A binder for this site on the DUF3737 family protein from Lactobacillaceae faced a mixed chemical problem: the loops of the target placed tryptophan and tyrosine rings among lysines, arginines and acidic residues, so burying the rings also meant accommodating the charges. All structures and outcomes described here were computed, and none was measured in an assay.

Target sequence: MQIIKEKYFEGERPLYGLSDTILENITFGEGESPLKETQSLEIKSTIFKYKYPLWYSNNIKVADSTFETMSRSGIWYTNNISIKNSDLQAPKLFRRCKHISLDHVFFSNAEETMWTCEDVKIKNAEINGDYFGKDSLDTYGSRENCIFVSKISRNSSIR

Starting binder sequence: GMKEIKKLAKEMKKLIDEIKKAIKKGDIKGAKKKEKILKKLTKKSLKLLEKYNLLRNDDDLVEVVVDSVFTTKLAEFVIKKAEAAQ

The two are predicted to dock like this:
């Protein structure tokens, strides 16, 4: 298993197609689509600053990381992903994903997040935003110790 | 080709924003009218993306088209719920 540490990447599709790698203390700066079409990654202490991280990926573990406000529409068509001890600041995260496990995560803007996803387990989370969890086959998933805050009552069915 | 799709995506982004605003304000008639237009543009955009093999090659266009599909679903849900409450 390869290890990449303490690097800064910019531009279009940095580390496209990467597999079997541990990423530690990485920053994905200005650009788009970091880690697209990747598999079997362990990502730690990493910052995603810009749009479309982790599209079409599989078997991803994320810890102690930040998806900053401009990393919108991330984690689309990605399966078997776990995220723990992380800050998720961008809207429209998680679309058409299967097997999602979240633990100790904070969504500061979960607008239109977690749409059309299956087998979702969320533990120890605060989720702030409107339209979380729409059009999901497993709408209720497994939830433990979670706080959901929405401005629109029609979407507050999650709590 | 690409100029047509880019222009279409710009129109779709505008409609997506207008539909979401209408839903937020409870303007069901406005949302319904604009959703009908967006559905037609979405169908056209999907055909063009397939014709020019752009589904994996232009991520900004994919974002717009996917957003339009989900915005249409959201609007239909809200409209159906509002009409059932009449």
């Amino acid at each position: 298993m390869q290890i990449i540490k303490e690097k800064y990447f910019e531009g279009e599709r940095p580390l496209y197609g990467l597999s079997d790698t541990i990423l530690e203390n990485i920053t994905f700066g200005e650009g788009e689509s970091p880690l697209k079409e990747t598999q079997s990654l362990e990502i730690k202490s990493t910052i995603f600053k810009y749009k479309y991280p982790l599209w079409y990926s599989n078997n991803i573990k994320v810890a102690d990381s930040t998806f900053e406000t401009m990393s919108r529409s991330g984690i689309w068509y990605t399966n078997n992903i776990s995220i723990k001890n992380s800050d998720l600041q961008a809207p429209k995260l998680f679309r058409r994903c299967k097997h999602i496990s979240l633990d100790h995560v904070f969504f500061s803007n979960a607008e239109e997040t977690m749409w059309t996803c299956e087998d979702v387990k969320i533990k120890n989370a605060e989720i702030n935003g409107d339209y979380f969890g729409k059009d999901s086959l497993d709408t209720y998933g497994s939830r433990e110790n979670c706080i959901f805050v929405s401005k629109i009552s029609r979407n507050s069915s999650i709590r | 080709g690409m100029k047509e799709i880019k222009k279409l995506a710009k129109e779709m982004k505008k409609l997506i924003d207008e539909i979401k605003k209408a839903i937020k304000k409870g303007d069901i008639k406005g949302a319904k009218k604009k959703e009908k237009i967006l559905k037609k543009l979405t169908k056209k955009s999907l055909k063009l993306l397939e014709k020019y093999n752009l589904l994996r090659n232009d991520d900004d266009l994919v974002e717009v088209v996917v957003d339009s599909v989900f915005t249409t679903k959201l609007a239909e849900f809200v409209i159906k719920k509002a009409e059932a409450a009449q």

This 86-residue minibinder met the target mainly through its third helix and the preceding loop. Each variant was built on, and compared with, the best design so far, called the template.

Replacing Val62 with Asp and Phe70 with Ala was predicted to be helpful. Val62 had rested against the target's Trp55; Asp62 kept that contact and added hydrogen bonds to the target's Tyr56 and Tyr77, whose hydroxyls suit a carboxylate. Ala70 retained the target's Trp115 but gave up the phenylalanine's contacts with Arg95, Arg96 and Thr116. Neither replacement was tested alone, and both entered the template.

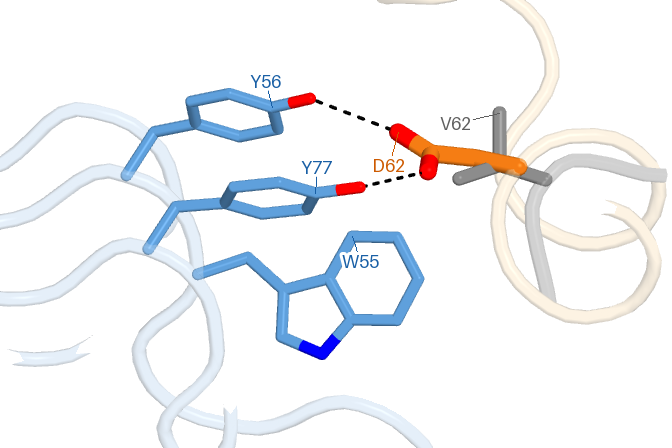
Val62 to Asp beside the target's Trp55, Tyr56 and Tyr77, with the old side chain in gray, the new one in orange and target residues in blue. Here and below, any dashes link polar atoms that lie close in one sampled model; a bond that most other predictions lack is treated as absent in the text.

With Glu63 changed to Lys, the variant came out behind in the prediction. Lysine still lay against the target's Tyr52, Ser73 and Trp76, but lost the glutamate's hydrogen bonds and its salt bridges to the target's Arg72 and Lys92. Placing a positive charge near Lys92 probably added to the cost.

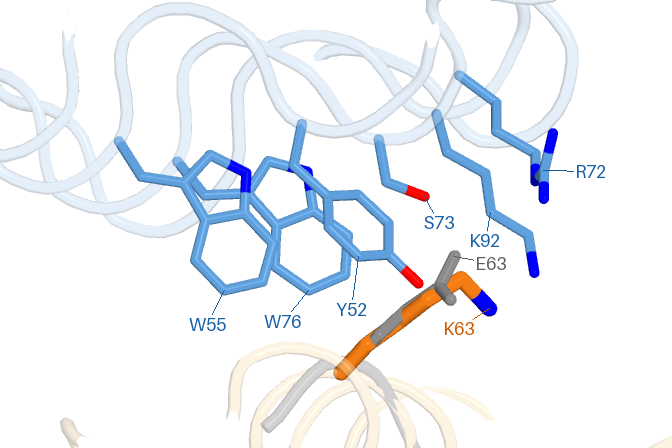
Glu63 to Lys among the target's Tyr52, Arg72, Ser73, Trp76 and Lys92.

Lys81 to Glu was predicted to be harmless, leaving the design about level with the template, and was not retained. The lysine had only grazed the target's Ser157 and the glutamate made no lasting contact, suggesting that charge mattered little at this edge.

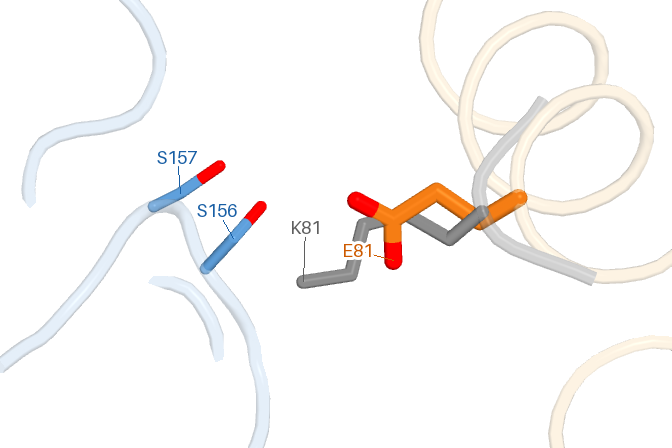
Lys81 to Glu near the target's Ser156 and Ser157.

The combination of Arg56 to Phe, Asp59 to Glu, Asp67 to Gly and Lys81 to Arg came out far behind in the prediction. No reliable binding arrangement emerged, so only the former contacts offered clues. Arg56 had paired with the target's Glu37, Asp59 with its Arg13 and Lys36, and Asp67 with its Lys92 and Arg95. Phenylalanine and glycine could not form such salt bridges, while glutamate kept the charge at a longer reach.

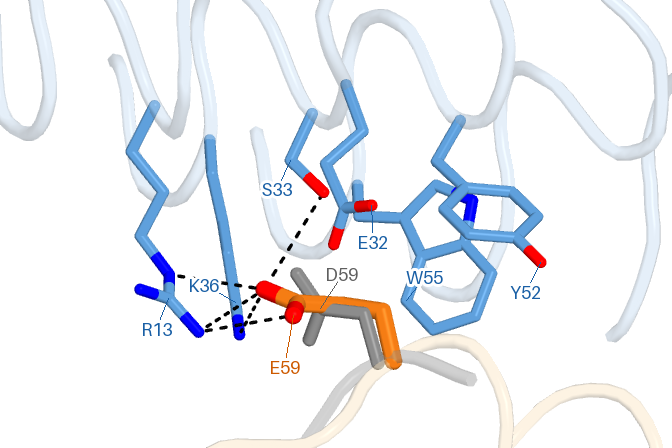
Asp59 to Glu with the target's Arg13, Ser33, Lys36, Tyr52 and Trp55.

Asp59 to Glu, Asp60 to Asn, Glu63 to Tyr and Asp67 to Val were together predicted to be very harmful, and the binder's placement became uncertain. Asp60 had bridged to the target's Lys51 and hydrogen-bonded to its Tyr52. Neutralizing it along with Glu63 and Asp67 removed much of the charge facing the basic loops, a plausible cause that could not be assigned to one position.

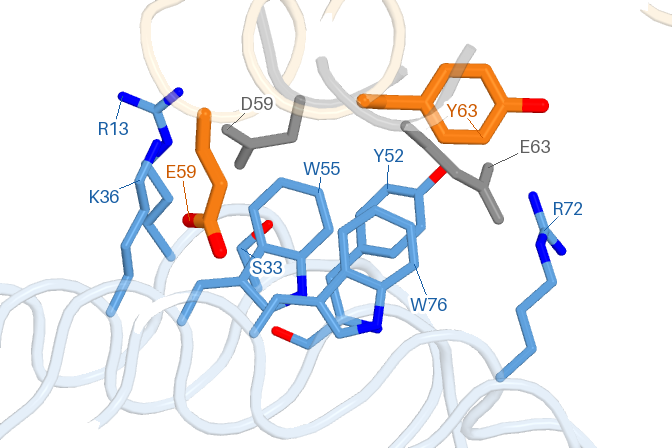
Asp59 to Glu and Glu63 to Tyr, laid onto the template's pose, near the target's Arg13, Lys36, Tyr52, Arg72 and Trp76.

A variant carrying Lys20 to His, Asp59 to Trp, Asp60 to Tyr and Val66 to Leu fell far behind in the prediction, without a dependable pose. Lys20, on the first helix, had paired with the target's Glu112, and Val66 had nestled against its Trp76 and Arg96. Large rings in place of the aspartates probably both removed charge pairing and crowded the surface.

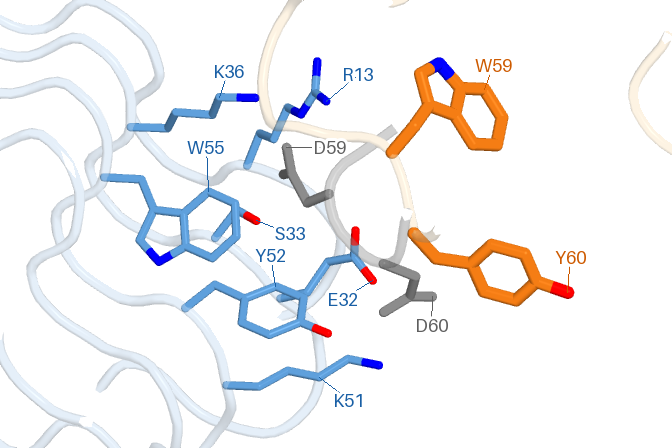
Asp59 to Trp and Asp60 to Tyr, laid onto the template's pose, near the target's Arg13, Lys36, Lys51, Tyr52 and Trp55.

Asp58 to Tyr, Asp62 to Thr, Glu63 to Val and Phe77 to Asn, made together, were predicted to be harmful. Thr62 and Val63 still touched the target's aromatic rings, but the hydrogen bonds and salt bridges of the original acids were gone. Asn77 only brushed the target's Lys134, against which Phe77 had packed, and position 58 stayed marginal. Nonpolar contact apparently did not make up for the lost polar bonds.

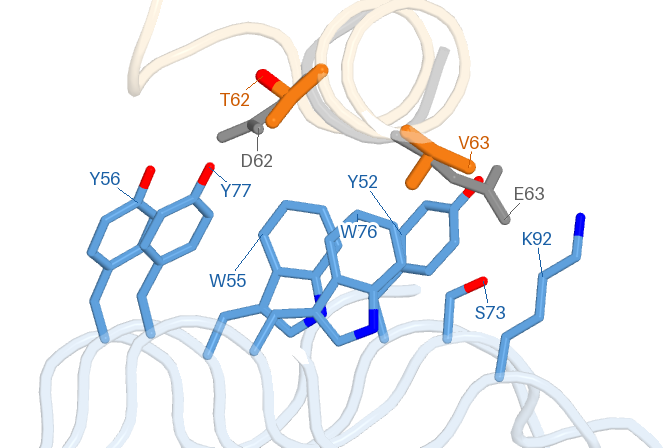
Glu63 to Val and Asp62 to Thr with the target's Tyr52, Trp55, Tyr56, Trp76 and Tyr77.

The variant with Ala31 to Val, Leu74 to Phe, Phe77 to Lys and Lys81 to Glu came out ahead in the prediction. Leu74 had contacted the target's Tyr131 and Lys134, whereas Phe74 lay against Tyr131 and Ile158, partners suited to a broad nonpolar ring. Lys77 gave up the packing on Lys134, Glu81 settled against the target's Ser157, and position 31, on the second helix, remained outside the interface. No replacement could be credited individually, and all four joined the template.

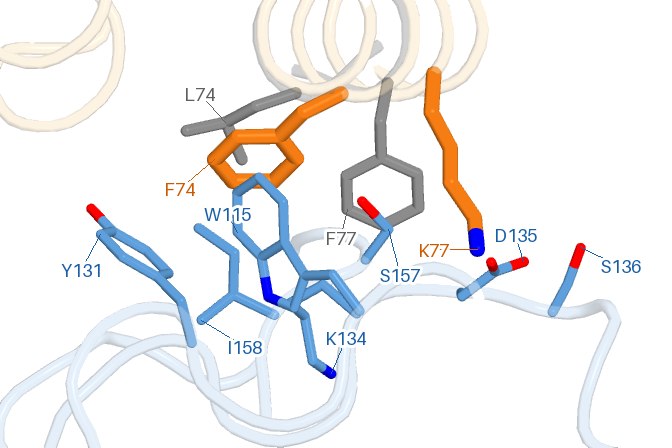
Leu74 to Phe and Phe77 to Lys near the target's Trp115, Tyr131, Lys134, Ser136 and Ile158.

Val65 to Tyr was predicted to be helpful and was carried forward. Neither side chain made steady contact with the target, although the binder's Phe74 gained packing against the target's Lys134. The effect may have been indirect, and the contacts did not establish its cause.

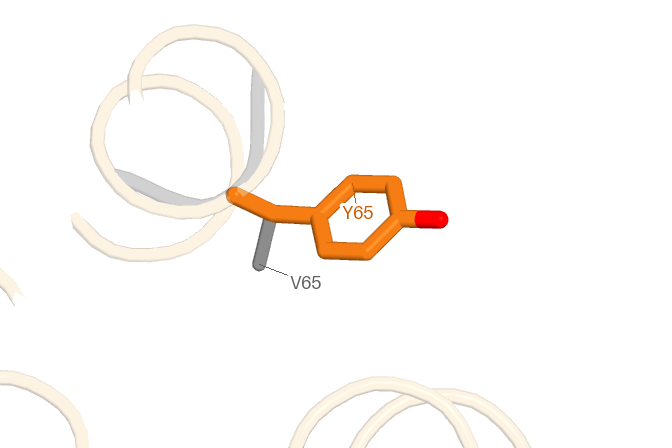
Val65 to Tyr, with no target residue close enough to be drawn.

Changing Lys20 to Glu, Arg56 to Gln, Asp67 to Asn and Phe74 to Leu was predicted to be strongly harmful, and left no well-defined complex. The first three replacements reversed or removed charges that had formed salt bridges, with Glu20 now matching the charge of the target's Glu112. The fourth withdrew a ring that had lain against the target's Trp115, Tyr131, Lys134 and Ile158. Any of these could have contributed.

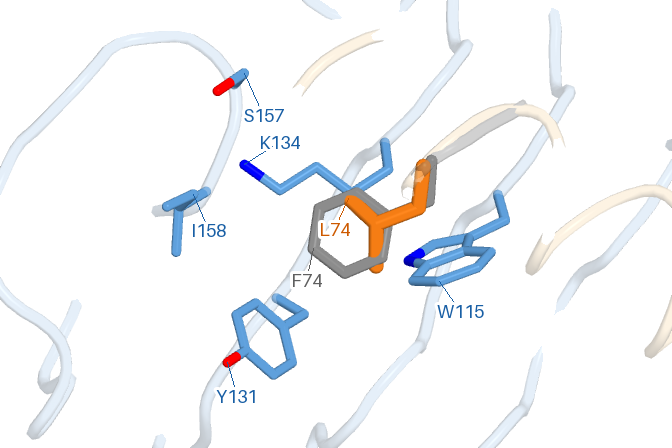
Phe74 to Leu, laid onto the template's pose, among the target's Trp115, Tyr131, Lys134 and Ile158.

Glu63 to Gln alone put the design far behind in the prediction, with no trustworthy pose. Glutamine has nearly the same shape and can hydrogen-bond, but cannot form salt bridges with the target's Arg72 and Lys92, so the carboxylate itself appeared to matter. The contacts did not explain why lysine, on an earlier template, had cost less.

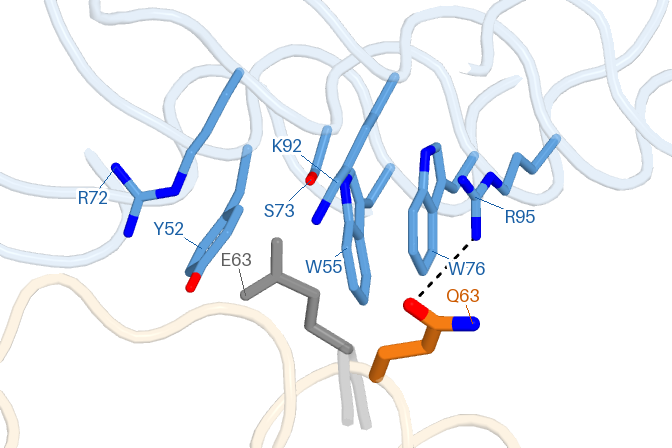
Glu63 to Gln with the target's Tyr52, Arg72, Ser73, Trp76 and Lys92.

Val78 to Pro with Glu81 to Ala was predicted to be harmful. Only faint contacts with the target's Ser157 and Ile158 disappeared. Since proline lacks the backbone hydrogen that a helix uses for bonding, disturbance of the third helix seemed the likelier explanation.

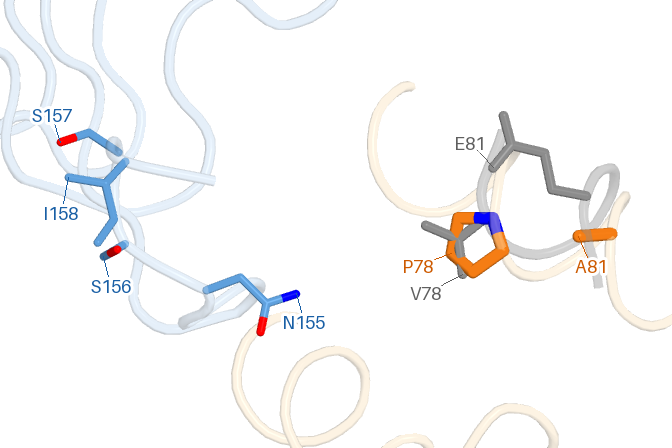
Val78 to Pro and Glu81 to Ala near the target's Ser156, Ser157 and Ile158.

Lys6 to Asn, Ala70 to Asp, Lys77 to Phe and Glu81 to Lys jointly came out far behind in the prediction, and the binder could not be placed reliably. Lys6 had made no steady contact, and positions 77 and 81 merely returned to their starting residues. Suspicion therefore fell on Asp70, which put a charge where a methyl group had met the target's Trp115, though it was not tested alone.

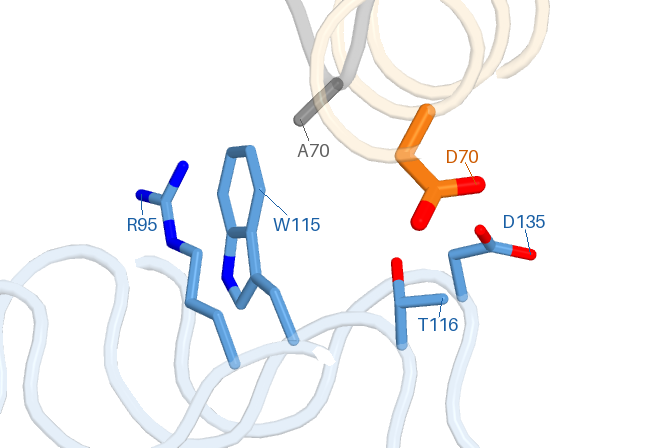
Ala70 to Asp, laid onto the template's pose, near the target's Arg95, Trp115, Thr116 and Asp135.

Asp59 to Tyr was predicted to be very harmful. Tyrosine kept only packing against the target's Lys36, losing the salt bridges to Arg13 and Lys36, the hydrogen bond to Ser33 and the contacts with Tyr52 and Trp55. The binder's Glu63 also lost its bridge to the target's Lys92, and Asp62 its packing on the target's Tyr77, suggesting that the disruption spread along the helix.

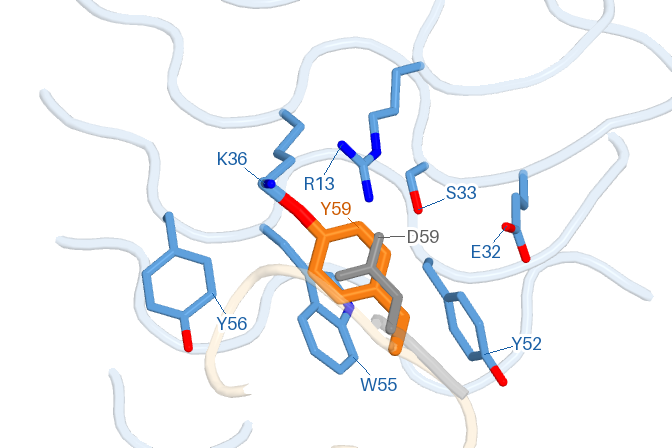
Asp59 to Tyr with the target's Arg13, Ser33, Lys36, Tyr52 and Trp55.

With Asp67 replaced by Ile, the design came out far behind in the prediction and lacked a credible pose. Isoleucine offered no charge to the target's Lys92 and Arg95. Those salt bridges apparently outweighed any repulsion between the aspartate and the target's nearby Glu112.

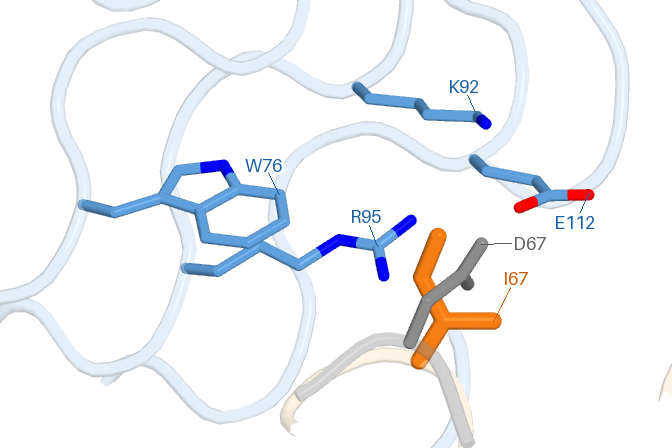
Asp67 to Ile with the target's Trp76, Lys92, Arg95 and Glu112.

Glu63 to His, Ala70 to Gln, Phe74 to Ile and Glu81 to Ser were collectively predicted to be very harmful, with no settled binding mode. Losing the Glu63 carboxylate might have sufficed, given the glutamine result at that position, but the binder's contacts with the target's Trp115 and Tyr131 were also at stake.

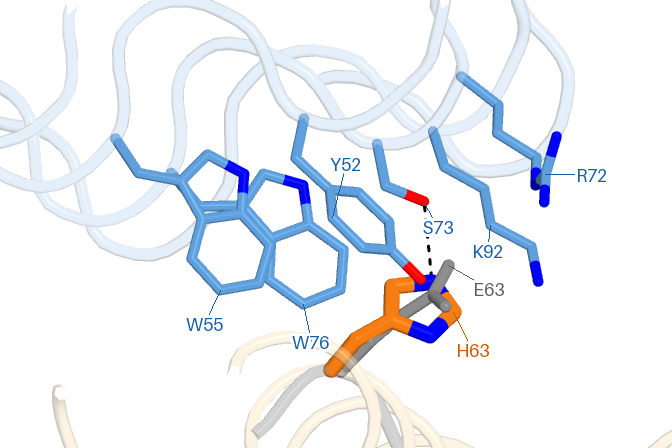
Glu63 to His with the target's Tyr52, Arg72, Ser73, Trp76 and Lys92.

The best design was the template obtained with Val65 to Tyr, which also carried Val31, Asp62, Ala70, Phe74, Lys77 and Glu81. It came out far ahead of the start in the prediction, with a confidently modelled interface.

Final binder sequence: GMKEIKKLAKEMKKLIDEIKKAIKKGDIKGVKKKEKILKKLTKKSLKLLEKYNLLRNDDDLDEVYVDSVATTKFAEKVIKEAEAAQ

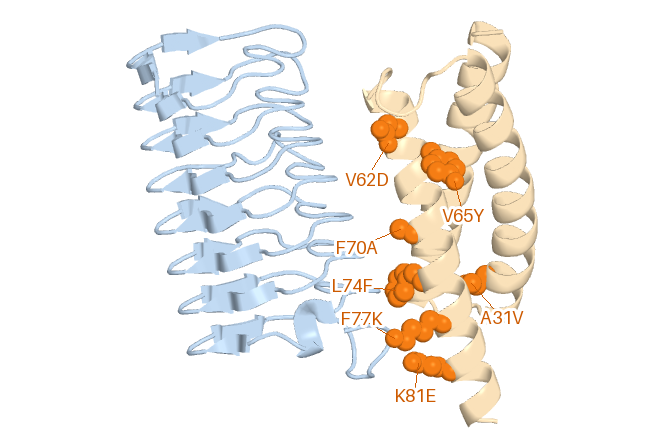
The whole final complex, with the target in pale blue, the binder in pale orange and side chains that differ from the start as orange spheres.

Overall, the predictions favored an acidic helix face set against the target's basic and aromatic loops. The clearest preferences were for binder Asp59 facing Arg13 and Lys36, Glu63 facing Arg72 and Lys92, and Asp67 facing Lys92 and Arg95. Evidence from combined replacements also supported Asp60 near the target's Lys51, Asp62 bonding to its tyrosines, nonpolar Val66 and Ala70 against its tryptophans, Phe74 beside its Tyr131 and Ile158, and basic Lys20 and Arg56 opposite its glutamates. Tyr65 helped without a direct contact. The predictions disfavored neutral, positive or bulky substitutes for the central acids and, less certainly, polar side chains at position 70 and proline within the third helix.